Our target was a 3D domain-containing protein from Verrucomicrobiota. The site of interest took in its N-terminal strand, together with strands and loops from further along the chain.

The target sequence was: MLLFACYAFASEHSAFARITVYWHREGSGEHASWNGAQLRDGHCAVDPKKIPYASKVVFPDAACVAVDSGPDVVNRKAARSCGRNAAERNAIVIDRFFDTKQEALAWAKAHPHFMTVRILTPGAKQGKVATAEDPESSPPNIASDRRVDFGTAE

We started from this 90-residue minibinder: SSKFLKMLLEMLKEILKEEDKKDDQEFKIQIYAEDGIIVDILFVTKKQVKELFKNGNVSEEELRKFIKENSPFGAKDEEELKAYAEKLKK

Predicted structure:
Amino acid sequence: MLLFACYAFASEHSAFARITVYWHREGSGEHASWNGAQLRDGHCAVDPKKIPYASKVVFPDAACVAVDSGPDVVNRKAARSCGRNAAERNAIVIDRFFDTKQEALAWAKAHPHFMTVRILTPGAKQGKVATAEDPESSPPNIASDRRVDFGTAE
Amino acid sequence: SSKFLKMLLEMLKEILKEEDKKDDQEFKIQIYAEDGIIVDILFVTKKQVKELFKNGNVSEEELRKFIKENSPFGAKDEEELKAYAEKLKK
């Protein structure tokens, strides 16, 4: 199996978001929808149609990588149910993962439920491409994000 | 293993050659499997890359530490990324 790499300039935009929190459920580790990685602090769930997987979401205290998703995030349940005006009800939902329930709840208590976040995604132009192997195994298209649905049965 | 690290090292050297970019310019390095699935991502600034190369050559140990510090997924070597790519094909 060959691995390839490319780099891109990160581009930035801001979004008004409803932030929710989650943590591991008892009995098994949670795994990211995008790539099956074990979820940990520094990960978040998004609607991938709005925030592509692998985007960096910058909160006041830290940055997280968008690796996960879920029906409540995609349907914006928390924004629709808790928003007090049109802007809040139309906000995107981002669900931030914490290693423990205690950390998640402490963070949620210390921060606004709605906030503007910065989102870093690949820019329009791509950097150089390199391979771990012989160049005849040409790398895939170097466009920004690829489709990242790792399973339909989720 | 050493091929994967050489690939990443060359990519990091290319970032240093972006002379028109400021030290705080952020780059996203995407690592792909053959079928185009992204298996890892590094977010690095030019300043971080300059710091990595400050003493010239970069040892394998230094490069692995740098990758570990800048990868959000925990998978740090070629075998882990290949196993990951196989899991994603399902």

At the site, the target's Leu2 to Ala10 offered a largely hydrophobic strand, while Trp34, Lys56 and Pro122 added aromatic, charged and nonpolar surface. Each variant was made from the best design so far, which we call the parent. Every structure here, and every gain, loss or tie, was computed rather than measured.

## Met11Gln

The predicted affinity with Met11Gln trailed that of the parent, our starting design. The change put a polar amide in place of a hydrophobic side chain in the binder's first helix. Neither design could be placed reliably on the target, so we had no contacts to explain the result.

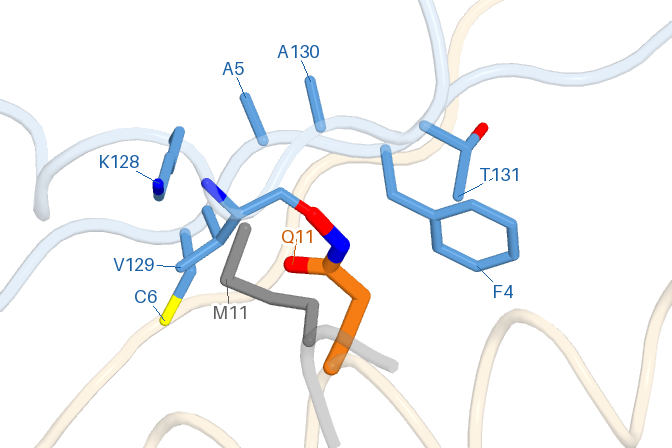
Met11Gln is shown with the old side chain in gray, the new one in orange, and target residues including Ala5, Cys6 and Lys128 in blue. Only one of the repeated predictions is pictured each time, with dashes for its possible hydrogen bonds; a bond that most other predictions lack is treated as absent in the text.

## Gln30Tyr

For Gln30Tyr, the computed verdict was that it destabilized binding. This change brought an aromatic ring into the binder's first strand. The binding arrangement again stayed uncertain, leaving the cause open, and the starting design remained the parent.

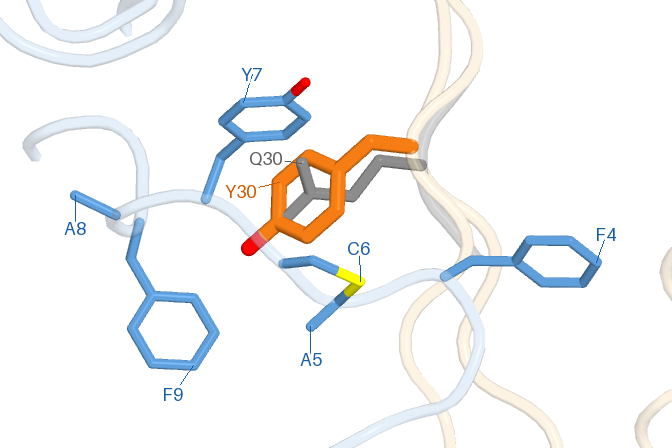
Gln30Tyr is shown with target residues Phe4 to Phe9, the old binder laid onto the new pose.

## Phe4Met

In our calculations, Phe4Met was predicted to weaken binding. It traded a rigid ring in the binder's first helix for a flexible chain. Without a trustworthy pose for either design, we could not tie the loss to any contact, and the change was dropped.

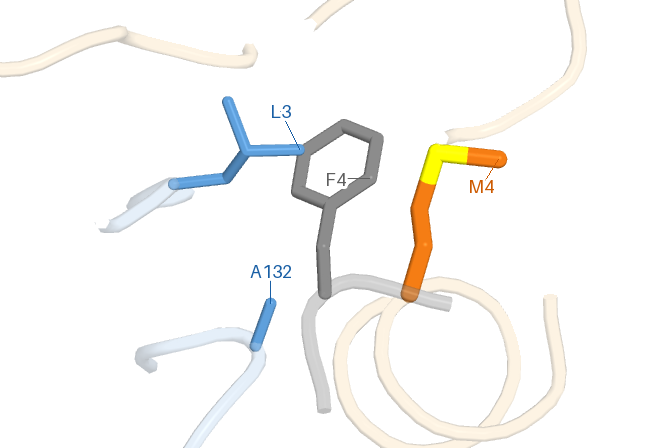
Phe4Met is shown with target Leu3 and Ala132.

## Lys28Ala

Lys28Ala was, by prediction, likely a large improvement. The binder now settled into a defined pose. Its Ala28, in the first strand, hydrogen bonded backbone to backbone with target Ala8, as paired strands do, and rested against target Pro122.

Lysine has the same backbone groups, so the difference presumably lay in the side chain. A methyl group may have let the strands approach where a long, charged chain would not, although we had no reliable earlier pose for comparison. This variant became the parent.

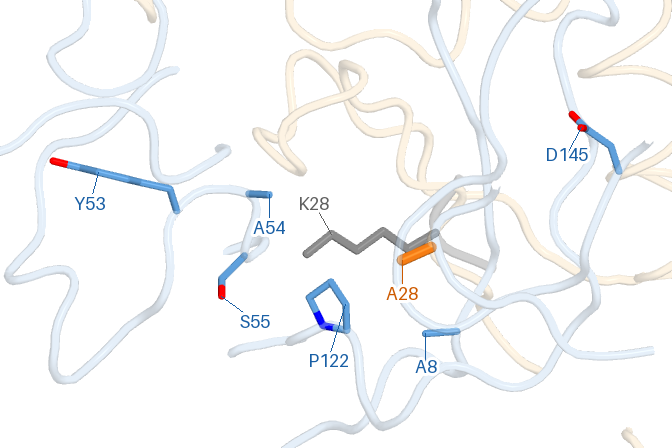
Lys28Ala is shown with target residues including Ala8, Ala54 and Pro122.

## Met11Gln, Ile38Pro and Phe43Trp

With Met11Gln, Ile38Pro and Phe43Trp together, modelled binding improved greatly over the parent. Binder Gln11 kept methionine's contacts with target Ala5 and Cys6, gave up Ala130, and added hydrogen bonds to the backbone of target Tyr7 and Lys128. In the binder's second strand, Ile38 had leaned on target Trp34, whereas Pro38 hydrogen bonded to it through the backbone.

Further along that strand, Phe43 had touched target Ala10, Lys56 and Pro122. The larger Trp43 kept these, reached target Ser55, Leu120 and Thr121, and hydrogen bonded to the backbone of target Ala54. Tryptophan's ring has an NH donor, which phenylalanine lacks. This variant alone could not apportion the credit, and all three changes were carried into the new parent.

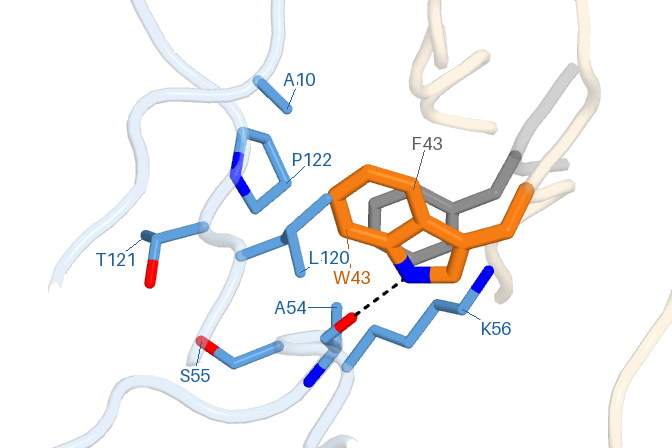
Phe43Trp is shown with target residues including Ala10, Ala54, Lys56 and Pro122.

## Asp24Val, Glu26Gln and Gln30Ile

The combination of Asp24Val, Glu26Gln and Gln30Ile seemed to hurt predicted binding. Binder position 24, in a loop, made no lasting target contact with either side chain. In the first strand, Glu26 had formed a salt bridge with target Lys56. Neutral Gln26 made a hydrogen bond there instead, and paired its backbone with target Ala10.

Binder Ile30 kept the backbone bond to target Cys6 and gained packing against Cys6, Val148 and Phe150. Losing the charge pair may have outweighed these additions, but that change was never tested alone. We kept the parent.

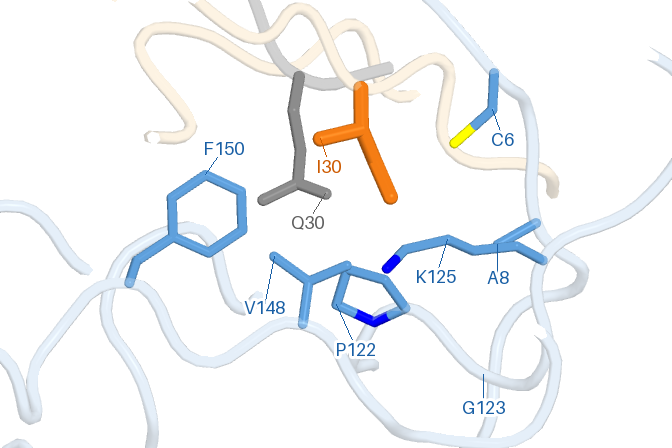
Gln30Ile is shown with target residues including Cys6, Pro122, Val148 and Phe150.

## Glu34Asp, Pro38Phe and Glu78Asp

The computed affinity with Glu34Asp, Pro38Phe and Glu78Asp fell short of the parent's. In the binder's first strand, Asp34 kept its hydrogen bonds to target Leu2 but exchanged contact with target Met1 for Phe4. In the fourth helix, Asp78 only grazed target Leu3, against which Glu78 had packed.

Binder Phe38 lay against target Trp34 and Ala54 but lacked proline's backbone hydrogen bond. Binder Ile41 also lost Trp34, and binder Lys82 lost its hydrogen bond to Met1. The shorter acids, the bulky ring or both could have been responsible, and none was retained.

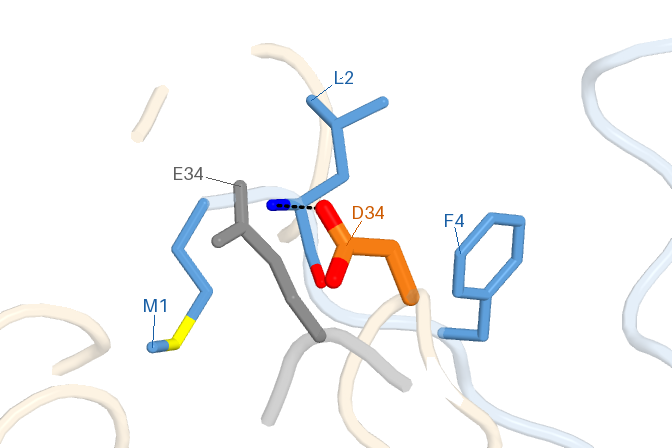
Glu34Asp is shown with target Met1, Leu2 and Phe4.

## Gln30Ile

Taken alone, Gln30Ile was judged destabilizing for modelled binding. The backbone bond to target Cys6 survived, but glutamine's contact with target Pro122 disappeared, and the extra packing seen in the earlier combination did not recur. Isoleucine generally suits strands, yet neither variant containing it displaced the parent, suggesting that glutamine fitted this spot better.

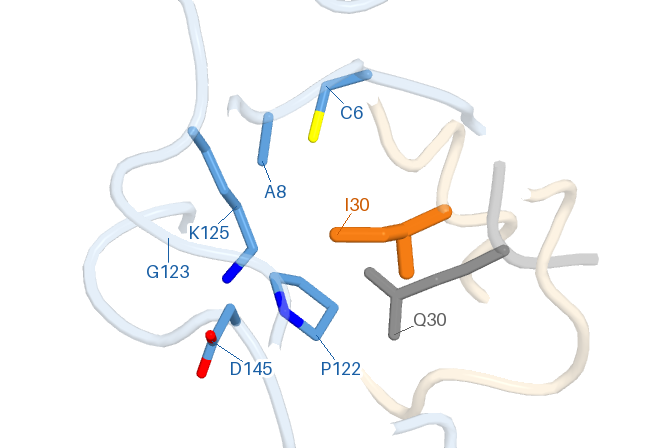
Gln30Ile is shown with target residues including Cys6, Ala8 and Pro122.

## Ile31Tyr

Our calculations predicted that Ile31Tyr would weaken binding. In the binder's first strand, Ile31 had only brushed target Phe4, while Tyr31 packed against target Ala5. Some contacts appeared elsewhere, but binder Phe4 lost target Phe4, and binder Leu8 lost Ala5. The larger ring may have competed with the first helix for that surface. The parent stood.

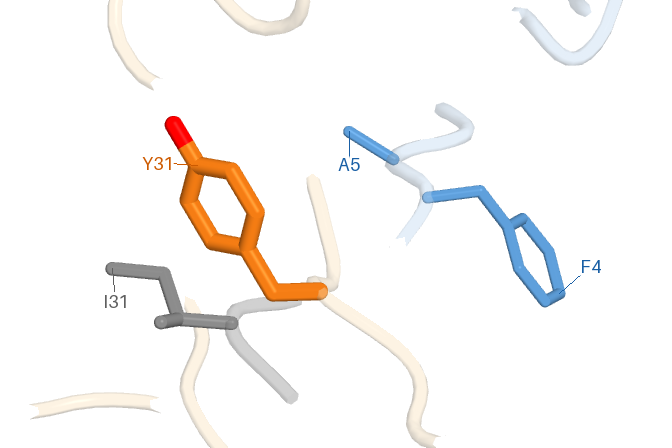
Ile31Tyr is shown with target Phe4 and Ala5.

## Lys21Asn

Lys21Asn was likely a wash for predicted binding. From a binder loop, Lys21 had lain against target Phe9, which the shorter asparagine scarcely reached. Binder Gln25 picked up contact with that ring, and binder Glu26 paired with the backbone of target Ala10, perhaps compensating. The change was not carried forward.

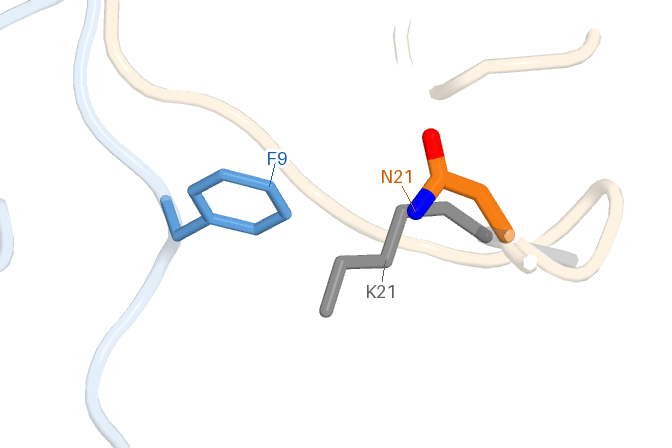
Lys21Asn is shown with target Phe9, the old binder laid onto the new pose.

## Glu18Lys, Pro72Ala and Leu81Phe

With Glu18Lys, Pro72Ala and Leu81Phe, computed binding held roughly steady against the parent. In the binder's loops, Lys18 still hydrogen bonded to target Tyr7, though its packing moved from Phe9 to Tyr7. Ala72 preserved proline's backbone bonds to target Arg40 and His43 and its contact with Val65. In the fourth helix, Phe81 covered target Leu3 as leucine had.

Each replacement thus did much the same job as before, although offsetting effects could not be excluded. The parent was unchanged.

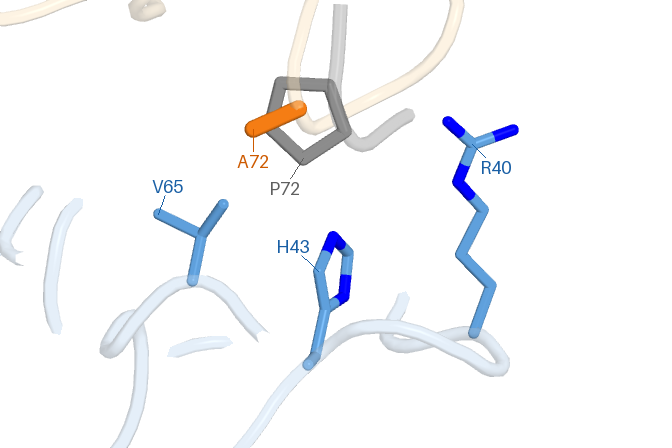
Pro72Ala is shown with target Arg40, His43 and Val65.

## Glu34Phe

The Glu34Phe change appeared to hurt modelled binding. Binder Phe34 kept the backbone pairing with target Leu2, but lost glutamate's additional hydrogen bond to that backbone and its contact with target Met1. The pose shifted, and binder Phe73 came away from target Trp34.

Aspartate had also lost Met1, so glutamate's combination of length and polarity may have suited this end of the strand. We stayed with Glu34.

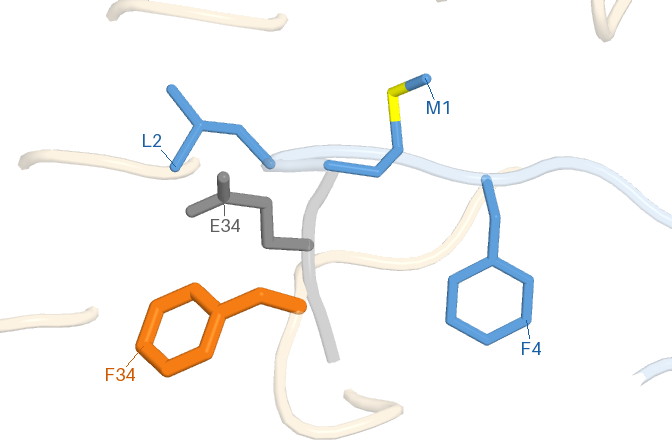
Glu34Phe is shown with target Met1, Leu2 and Phe4.

## Glu18Lys

The predicted affinity with Glu18Lys alone about equalled the parent's. The binder's loop residue kept a hydrogen bond to target Tyr7 and lost contact with target Phe9. A tyrosine hydroxyl can both donate and accept, which may be why either charge was tolerated. The parent kept its glutamate.

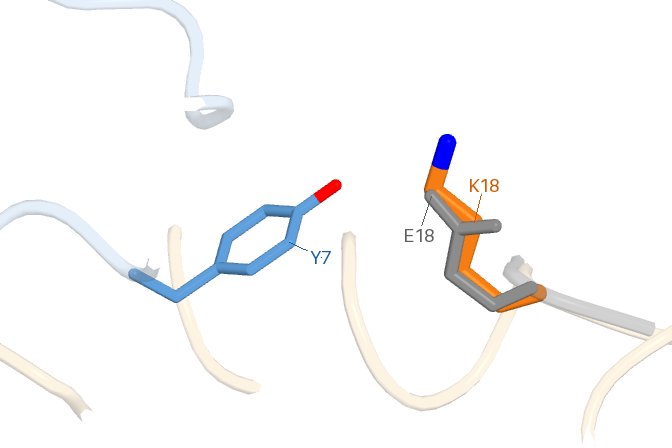
Glu18Lys is shown with target Tyr7, the old binder laid onto the new pose.

## Gln11Met

For Gln11Met, the computed verdict was a strong destabilization of binding. Restoring the binder's original methionine gave packing against target Ala5, Cys6, Tyr7 and Val129, but removed the hydrogen bonds to the backbone of Tyr7 and Lys128. Hydrophobic contact apparently could not replace an amide linking two stretches of the target.

This reversal isolated one member of the earlier successful trio, and Gln11 stayed. Yet the same glutamine had been unfavorable in the starting design. Its value probably depended on other changes establishing a pose in which those bonds could form.

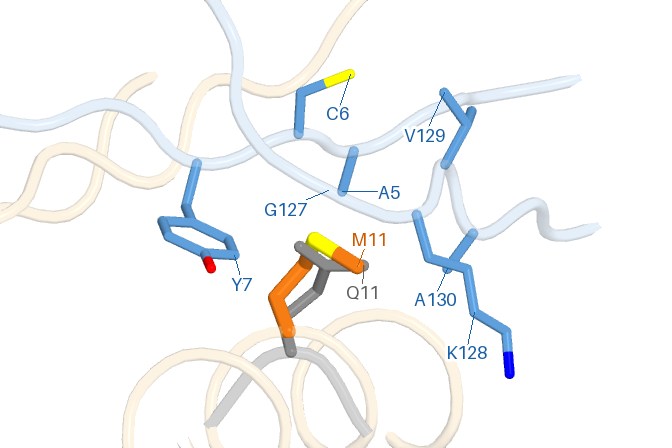
Gln11Met is shown with target residues including Ala5, Cys6, Tyr7 and Lys128.

## Ala85Lys

In our calculations, Ala85Lys was expected to weaken binding. Ala85, in the binder's fourth helix, had sat against target Met1. Lysine lost that contact and made only a glancing one with target Asn35, while binder Lys87 lost its hydrogen bond to target Gly36. The long, charged chain probably fitted poorly here, and the change was discarded.

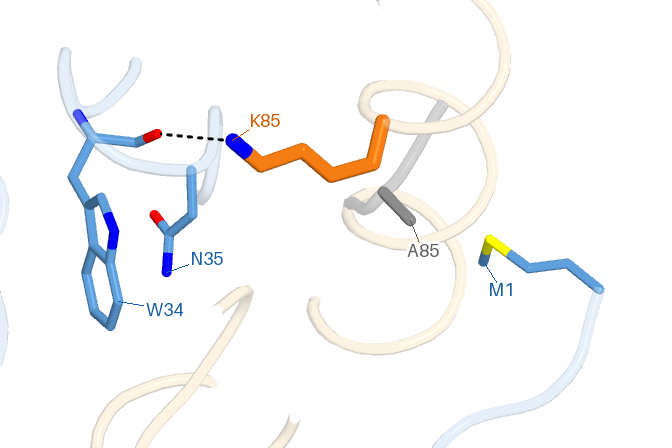
Ala85Lys is shown with target Met1, Trp34 and Asn35.

## Ala28Leu

Ala28Leu was likely a setback for predicted binding. Binder Leu28 retained both the backbone bond to target Ala8 and the contact with target Pro122. Around it, however, binder Glu26, Gln30 and Trp43 lost their packing against target Leu120, Pro122 and Thr121, respectively. Together with the original lysine, this suggested that bulk was unwelcome here even without a charge, and Ala28 remained.

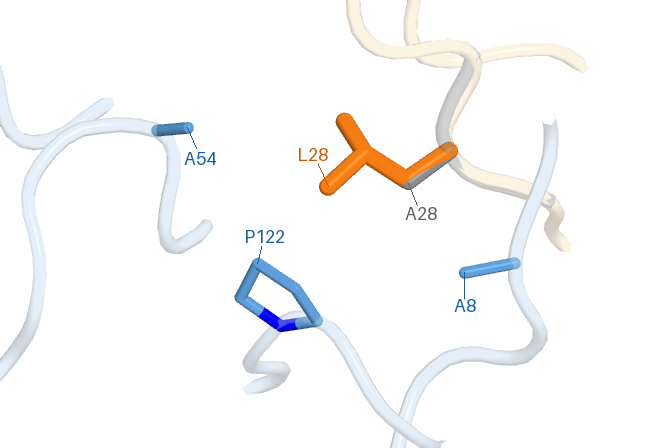
Ala28Leu is shown with target Ala8, Ala54 and Pro122, the old binder laid onto the new pose.

## The design and its lessons

The best design overall carried Met11Gln, Lys28Ala, Ile38Pro and Phe43Trp. It was predicted to bind far better than the start, with a confidently modelled interface.

Its sequence was: SSKFLKMLLEQLKEILKEEDKKDDQEFAIQIYAEDGIPVDILWVTKKQVKELFKNGNVSEEELRKFIKENSPFGAKDEEELKAYAEKLKK

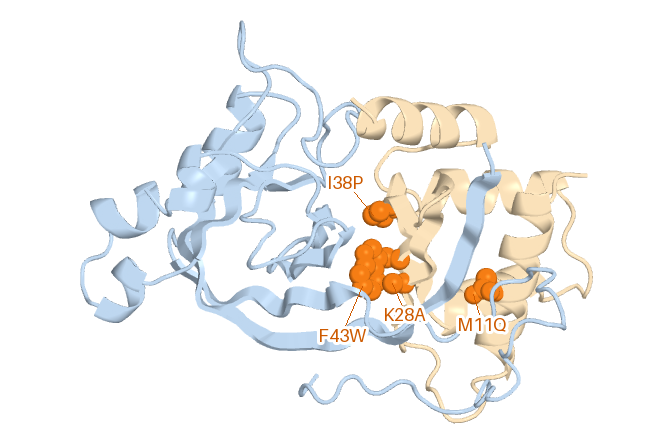
The whole final complex is shown with the target in pale blue, the binder in pale orange, and side chains that differ from the start as orange spheres.

So what did this target want? The predictions favored a binder strand paired with the target's N-terminal strand, with binder positions 28, 30, 32 and 34 bonded to the backbone of target Ala8, Cys6, Phe4 and Leu2. Along that binder strand, they preferred a small alanine at 28, glutamine at 30 and glutamate at 34. Once the pose was established, they strongly favored glutamine at binder position 11, hydrogen bonding to the target backbone.

The binder's broad Trp43, its Pro38 and its salt-bridging Glu26 were supported only by combined changes. Binder Phe73 and the fourth helix supplied packing around target Trp34, Met1 and Leu3, while binder loop positions 18 and 21 tolerated the polar replacements tried. The predictions argued against bulk at binder position 28, isoleucine at 30, the aromatic rings tried at 31 and 34, and lysine in place of the compact Ala85.